The target is a DUF3298 domain-containing protein from Flavobacteriales.

Target sequence: MKKIILILSVISTLVLSCNKTGSMQETDAEKTTKTTAEPQPFTVDSLSVNDSTKINPKITVAFKSKILIFPTLKDKPLLDSIYSIENIRLDHYDSKSLLSALKKKQENYFKENKEVANDIPMDYEQTWSENSDMKVFSQENDLLTIKYTGDGFTGGAHGYYYEYYKVFDLKNKKTMQLADVLVAPESDIWKRALWDNFIKNDSGKGQAEMLLVKEISPNDNFYFDRNNLYFLYNQYEIAAYAAGPILIKIPISDVKVMLKPEFKERMGIK

Starting nanobody, numbered sequentially along the chain: QVQLQESGGGLVQAGGSLRLSCAASGSTSGIRGMGWYRQAPGKQREFVAISYGVVTEYAGSVKGRFTISRDNAKNTVYLQMNSLEPEDTAVYYCNVIKLTSEYWGQGTQVTVSA

Structure prediction before any mutation:
């Protein structure tokens, strides 16, 4: 059974230019010539696939995935970056092409696991699954943060889990990199900030005893707001699997002199 | 999208050594981790070792005896198994972790005789 869920979410504020006639709820304000154009409405839609199939008498495989659609984004390098975590690369990122790509991923998942399942003796029923989700995490100052999550289980001792963040600069049409935010990202100053804040944040969690590294460097799995930088380390990146994902929060007030001036200006950080 | 080819299994006497190899091919860009699991008859598949970036982790039962290593240029992971015991008898599976997906090899048999 295949389930295709097309969810249209339109967050739009339509500035209507009406010839004087909307006396009830519409203003007669017409769009006048401005020296600074208003941004076009940014809209986000989504697509889902959710299906499962029995690949032999003991094993059911399930594949669920939700991806976003950005109807007003046209910059291909930016869109390539947005979908790269999903292993989707297209000439055009319209709904039809994205759905086709997602269905192909699902079909490949079923095919590959059928091959694996034929070689594994099983004495009990189980479900193998892959789930993924793509969400708008935040949007401020023309910076779009997308959260990518997923998990799966394909007969191993334990499943897997991931959580990724990417920050997209819609104004300058680029994916934000560490060097756009941090002065000297490779510096020992950042390693010390990450280490100290990890230890501070770990009080009572027990993740520190499961570290497998002696220093922590900035990774490319980061996001921010006006108050904090956030670095997320997935399982195995810096610690044993049992520690789970590790989120390190660094107050901007602690590192302000080590932030790029352009970043501070963009975020209104004094 | 990723194809995995394991090799190096076989029969060995207790106390002996084997070296397993697993080469990844196909869509190999974005591989984050490579590792080994094993499954003995009648048991669940269990974790053995993983190499993930600069991190390595071992199951407690093999720590000190097994060593994982990688050749990133060849997209190949190795498992050096020393001081083998009969309890290490299992099918050994290569595992590859990409950013959002996980792949498994077909397995290679390791048999450790007393």
């Amino acid at each position: 059974m295949k389930k295709i869920i097309l969810i249209l979410s339109v967050i739009s504020t339509l500035v209507l230019s009406c010839n004087k006639t909307g006396s009830m709820q519409e203003t007669d304000a017409e769009k006048t010539t401005k020296t600074t154009a208003e941004p076009q409405p940014f809209t986000v839609d989504s697509l889902s696939v959710n299906d499962s199939t029995k690949i032999n008498p003991k094993i059911t495989v399930a594949f669920k995935s939700k991806i976003l659609i950005f109807p007003t984004l046209k910059d291909k390098p930016l869109l390539d970056s947005i979908y790269s975590i999903e292993n989707i690369r297209l000439d055009h990122y319209d709904s039809k092409s994205l759905l086709s790509a997602l269905k192909k991923k699902q079909e490949n998942y079923f095919k590959e696991n059928k091959e694996v399942a034929n070689d594994i003796p099983m004495d009990y029923e189980q479900t193998w699954s892959e789930n993924s989700d793509m969400k708008v995490f935040s949007q401020e100052n023309d910076l779009l943060t997308i959260k990518y999550t997923g998990d799966g289980f394909t007969g191993g001792a334990h499943g897997y889990y991931y959580e990724y963040y990417k920050v997209f600069d819609l104004k300058n049409k680029k994916t934000m990199q560490l060097a756009d935010v941090l002065v000297a990202p490779e510096s020992d100053i950042w390693k010390r900030a990450l280490w100290d804040n990890f230890i501070k944040n770990d009080s009572g969690k027990g993740q520190a005893e499961m570290l497998l590294v002696k220093e922590i460097s900035p990774n490319d799995n980061f996001y921010f707001d006006r108050n904090n930088l956030y670095f997320l380390y997935n399982q195995y990146e810096i610690a044993a699997y049992a520690a789970g994902p590790i989120l390190i929060k660094i107050p901007i007030s602690d590192v302000k002199v080590m932030l790029k001036p352009e970043f501070k200006e963009r975020m209104g950080i004094k | 999208q990723v194809q995995l080819q394991e090799s190096g299994g076989g029969l060995v006497q207790a106390g002996g050594s084997l070296r397993l190899s697993c080469a990844a091919s196909g869509s190999t860009s974005g591989i984050r981790g490579m590792g080994w699991y094993r499954q003995a008859p009648g048991k669940q598949r269990e974790f053995v070792a993983i190499s993930y970036g600069v991190v390595t982790e071992y199951a407690g039962s093999v720590k000190g005896r097994f060593t994982i290593s990688r050749d990133n240029a060849k997209n190949t992971v190795y498992l050096q198994m020393n001081s083998l015991e009969p309890e290490d008898t299992a099918v050994y599976y290569c595992n590859v972790i990409k950013l959002t997906s996980e792949y498994w090899g077909q397995g290679t048999q390791v048999t450790v005789s007393a």

Nothing here was measured at the bench, and all the structures and effects on binding are computed predictions.

The first step changed the nanobody's CDR2, with E to D at position 57. The glutamate had rested against the target's L212 and A240 and made a hydrogen bond to the backbone of Y241. The mutation was favored by the calculation, and this design became the template. The aspartate kept the contact with L212 but no longer reached A240 or Y241. Lost contacts do not explain a gain, though a shorter side chain may have been easier to accommodate beside these target loops.

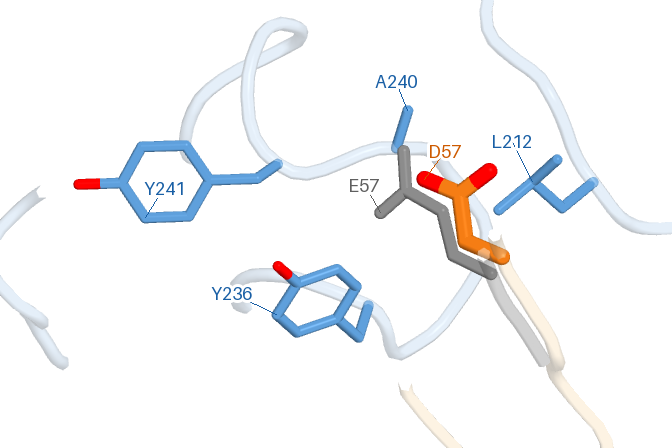
E to D at position 57, with the old side chain in gray, the new one in orange, and target residues L212, Y236, A240 and Y241 in blue. Here and below, any dashes link polar atoms that lie close in one sampled model; the text goes by what most predictions agree on, which may be fewer bonds.

The next step paired G to K at position 53, in CDR2, with T to N at position 100, in CDR3. The glycine had no consistent contact with the target, while the threonine lay against the target's I85 and Y162. The pair came out far behind in the prediction, and the template was kept. The variant could not be placed reliably on the target, so there were no new contacts to read, and neither mutation could be singled out.

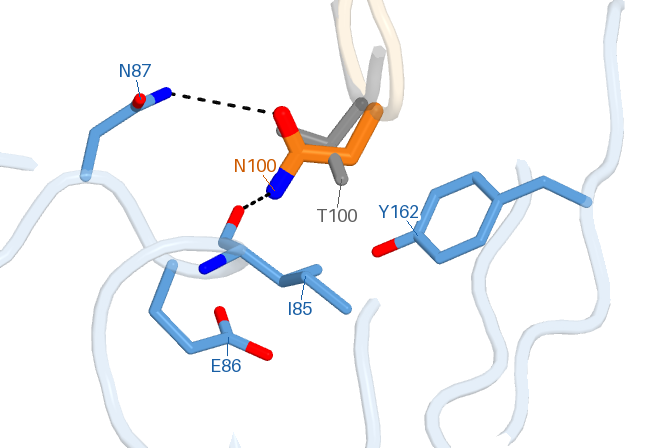
T to N at position 100, shown with target residues I85, E86, N87 and Y162.

Also in CDR3, S to L at position 101 replaced a serine that only grazed E130 and Y160 on the target's strands. This design was predicted to bind worse and was dropped. Its position on the target was uncertain, but a bulky hydrophobic side chain may have been a poor match for a spot bordered by a glutamate.

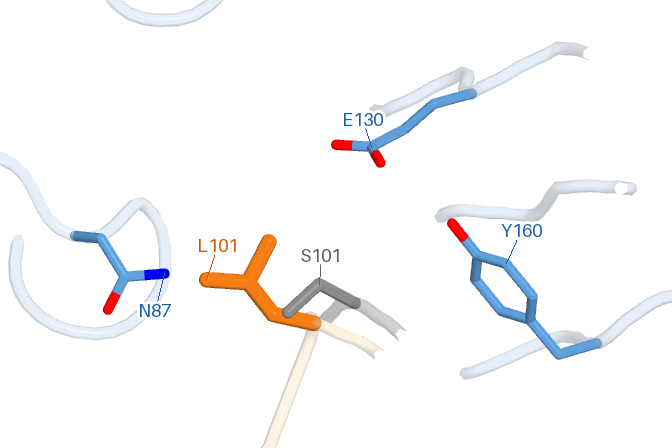
S to L at position 101, shown with target residues N87, E130 and Y160.

Back in CDR2 came I to Y at position 50, where the isoleucine had leaned on the ring of the target's Y236. The calculation disfavored the tyrosine, and the isoleucine stayed. Again no dependable binding mode emerged. One reading is that the space against Y236 suited a compact aliphatic group and had too little room for another ring.

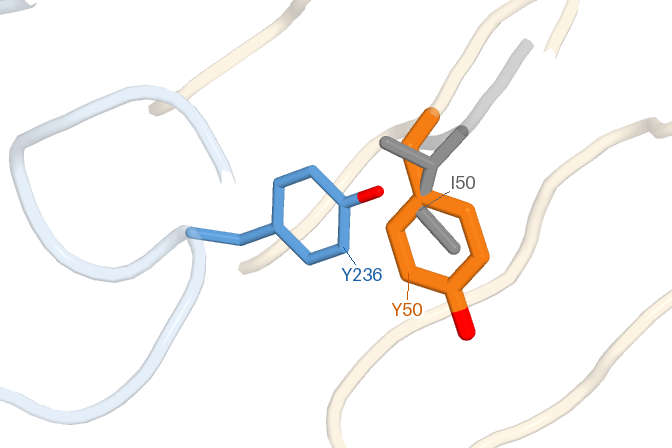
I to Y at position 50, shown with target residue Y236.

The following step combined Y to F at position 52 and V to S at position 55, both in CDR2, with I to R at position 97 in CDR3. The tyrosine had lain against the target's Y236 and E237, the valine had touched L212, Y236 and I238, and the isoleucine had just brushed Q235. The combination came out ahead in the prediction, and all three mutations entered the template.

The phenylalanine kept the tyrosine's partners, and the arginine made only glancing contact with the target's H158, G159, Y160 and Y236. The serine still touched L212 and now hydrogen-bonded to the backbone of Y236 and E237, as a small hydroxyl can do with the exposed peptide groups of a loop. Elsewhere, the nanobody's L99 picked up the target's Y162, and its E102 and W104 formed hydrogen bonds to the target's T154. Any of these changes might have contributed.

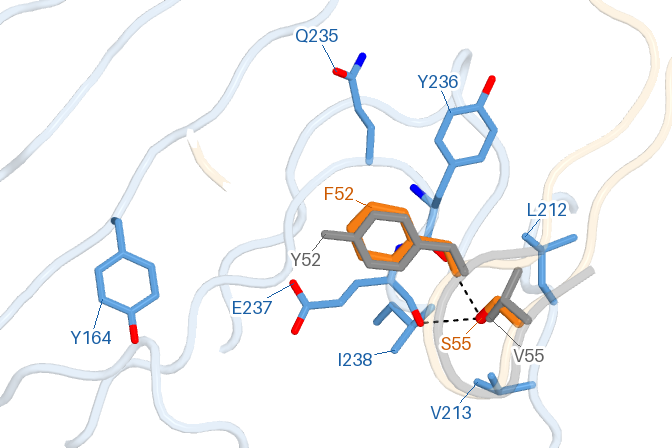
V to S at position 55 and Y to F at position 52, shown with target residues Y164, L212, V213, Q235, Y236, E237 and I238.

Two earlier positions were then revisited, with F to Y at position 52 and T to N at position 100. The phenylalanine had been sitting on the target's Y236 and E237, and the threonine on I85 and Y162. This pair was predicted to bind better and was carried forward.

The restored tyrosine touched the same target residues. The asparagine stayed against Y162 and hydrogen-bonded to the backbone of I85, while its own backbone bonded to Y160. A salt bridge between the nanobody's R32 and the target's E237 was lost. The polar contacts at position 100 were a plausible source of the gain, although the tyrosine's share could not be separated. The same asparagine had been part of a heavy loss earlier, so its effect may have depended on the accompanying mutations.

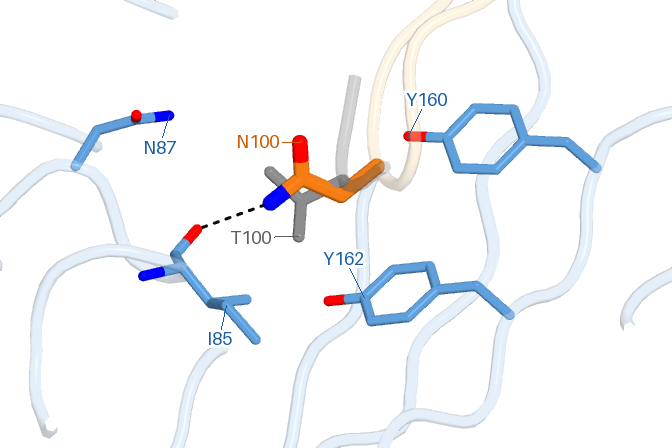
T to N at position 100, shown with target residues I85, N87, Y160 and Y162.

Next was D to Y at position 57, where the aspartate in this template touched the target's L212 and Y236. The mutation was strongly disfavored by the calculation, and the aspartate was retained. The variant found no convincing position on the target. Together with the preference for aspartate over glutamate, this suggested that room here was limited, although losing the negative charge could also have mattered.

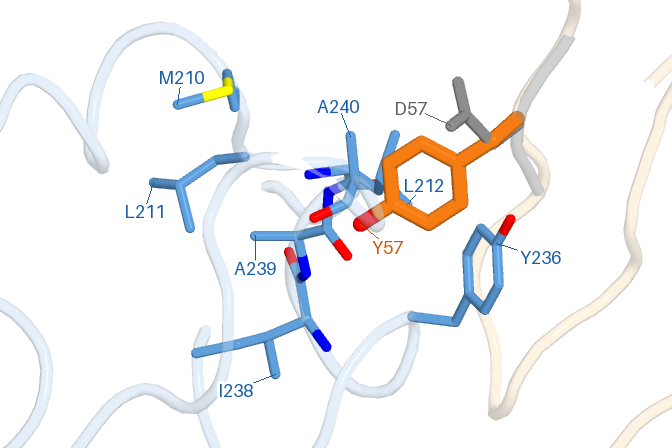
D to Y at position 57, with the variant laid onto the earlier design's pose, among target residues L212, Y236, I238, A239 and A240.

The step after that brought T to I at position 56, in CDR2, and N to I at position 100. The threonine had only skimmed the target's L212, whereas the asparagine had hydrogen bonds with I85 and Y160 and lay against Y162. The design fell behind in the prediction and was set aside. The isoleucine at 56 made the same marginal contact as before. The one at 100 touched the target's I85, E86 and Y162 but made no hydrogen bonds. Hydrophobic contact may have been a poor exchange for those bonds, though position 56 could have shared in the loss.

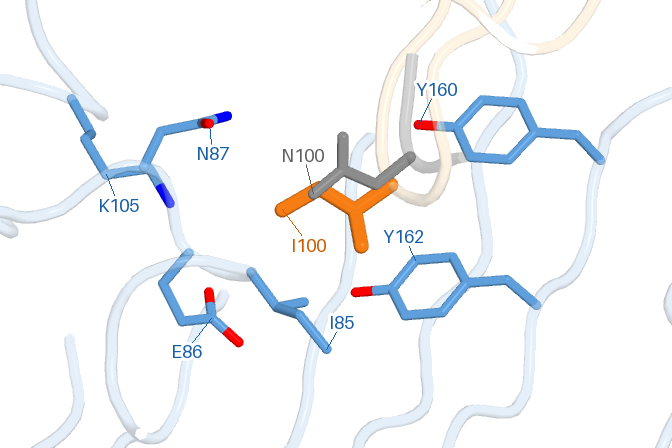
N to I at position 100, shown with target residues I85, E86, N87, K105, Y160 and Y162.

In CDR1, S to D at position 29 altered a residue with no lasting contact with the target. The calculation favored the aspartate, which joined the template. It made no steady contact either, and the hydrogen bonds from the nanobody's E102 and W104 to the target's T154 disappeared. The contacts did not account for this result.

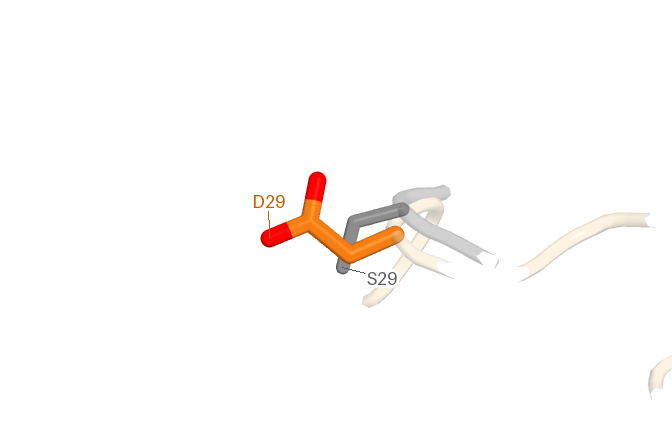
S to D at position 29, with no target residue close enough to be drawn.

Then came S to N at position 55 together with N to L at position 100. The serine had touched the target's L212 and bonded to the backbone of Y236 and E237, and the asparagine had held its contacts with I85, Y160 and Y162. The variant was predicted to bind much worse, so both mutations were discarded.

The new asparagine at 55 kept L212 and the bond to E237 but lost the one to Y236. The leucine lay against I85 and Y162 without hydrogen bonding. The nanobody's framework residue R45 gained contact with the target's G156 and a backbone bond to A157, evidently without compensating. For a second time a hydrophobic replacement at 100 accompanied a loss, although the larger residue at 55 might also have been responsible.

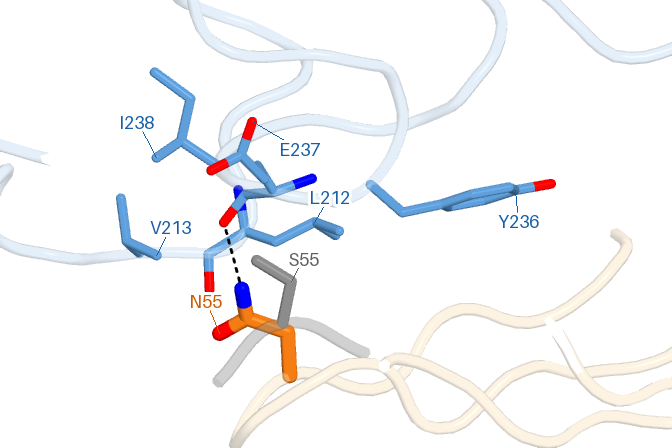
S to N at position 55, shown with target residues L212, V213, Y236, E237 and I238.

A single mutation, S to A at position 55, removed the hydroxyl from the serine that touched L212 and bonded to the target's backbone at Y236 and E237. The prediction was essentially unchanged, and the template kept its serine. The alanine retained only the contact with L212. The hydrogen bonds therefore seemed dispensable, and small size may have been what mattered here.

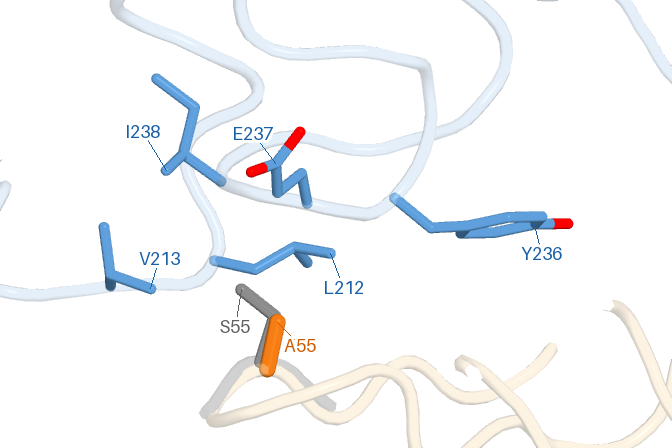
S to A at position 55, shown with target residues L212, V213, Y236, E237 and I238.

Another step combined G to N at position 30 in CDR1, G to K at position 53 and S to A at position 55. Neither glycine had regularly touched the target, and the serine had its contacts with L212, Y236 and E237. This design came out about level in the prediction and was not adopted.

The asparagine made no steady contact, and the alanine again touched only L212. The lysine lay against the target's E237 and formed a salt bridge with it, and the nanobody's E102 and W104 regained their bonds to the target's T154. These additions brought no net benefit over the alanine alone, perhaps because exposed polar groups give up favorable contacts with water in order to pair.

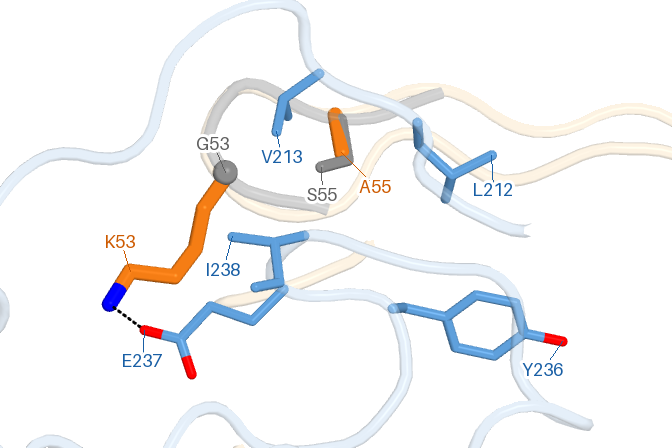
S to A at position 55 and G to K at position 53, shown with target residues L212, V213, Y236, E237 and I238.

All three CDRs were then mutated, with R to K at position 32, D to F at position 57 and S to Q at position 101. The arginine had lightly touched the target's Y164 and D220, the aspartate had rested on L212, and the serine had brushed Y160. The calculation disfavored this set by a wide margin, and the template stood. No trustworthy complex was obtained. The ring at 57 was a reasonable suspect, given the result with tyrosine, but the other two mutations could not be excluded.

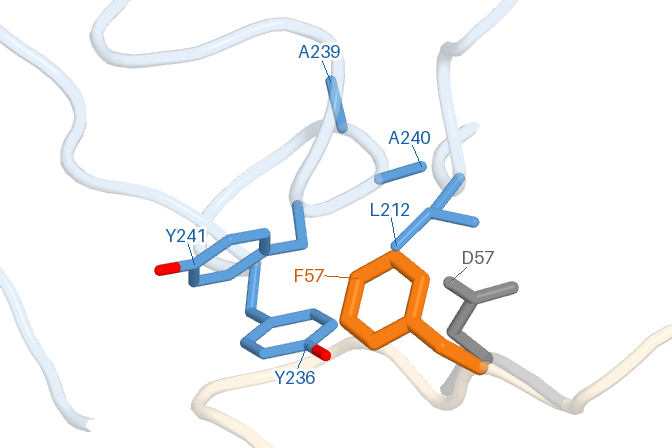
D to F at position 57, with the variant laid onto the earlier design's pose, among target residues L212, Y236, A239, A240 and Y241.

In CDR3, E to S at position 102 shortened a side chain that had lain against the target's Y160. The serine came out behind in the prediction and was not kept. It still touched Y160, so the contacts offered no clear explanation. The glutamate may have covered more of the ring, or its charge may have helped.

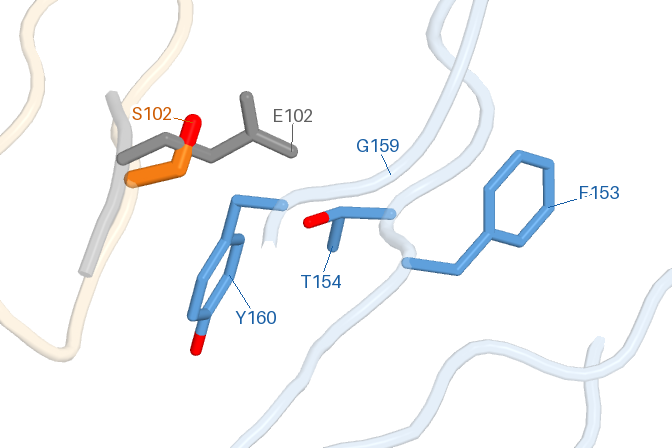
E to S at position 102, shown with target residues F153, T154, G159 and Y160.

The best design was therefore the template reached with S to D at position 29. It also carried V to S at position 55, E to D at position 57, I to R at position 97 and T to N at position 100. It was predicted to bind far better than the starting nanobody, with a confidently modelled interface.

Final sequence: QVQLQESGGGLVQAGGSLRLSCAASGSTDGIRGMGWYRQAPGKQREFVAISYGVSTDYAGSVKGRFTISRDNAKNTVYLQMNSLEPEDTAVYYCNVRKLNSEYWGQGTQVTVSA

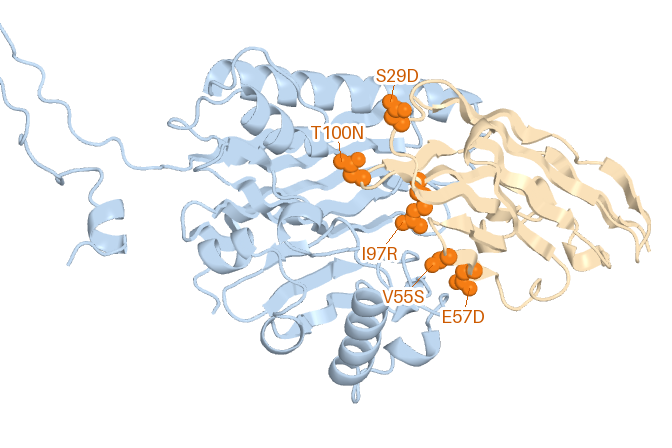
The whole final complex, with the target in pale blue, the nanobody in pale orange and the side chains that differ from the start as orange spheres.

On this target, the predictions favored a binder that engaged two main patches. Against the target's L212, Y236 and E237, CDR2 did best with a compact hydrophobic residue at 50, an aromatic ring at 52, a small serine or alanine at 55 and a short aspartate at 57. Against the target's I85, Y160, Y162 and Y164, the favored CDR3 had a leucine at 99 for hydrophobic packing, a hydrogen-bonding asparagine at 100, a small serine at 101 and a glutamate at 102. The nanobody's framework residues Y37 and W104, never varied, completed the interface at the target's A157 and G156, and aspartate at 29 was favored without an evident contact.

The calculations argued against aromatic rings at nanobody positions 50 and 57, leucine at 101 and shortening 102 to serine. Hydrophobic replacements at 100 also looked unfavorable, though they were only tried alongside other mutations. Extra salt bridges or hydrogen bonds at the edge of the site did not reliably improve predicted binding.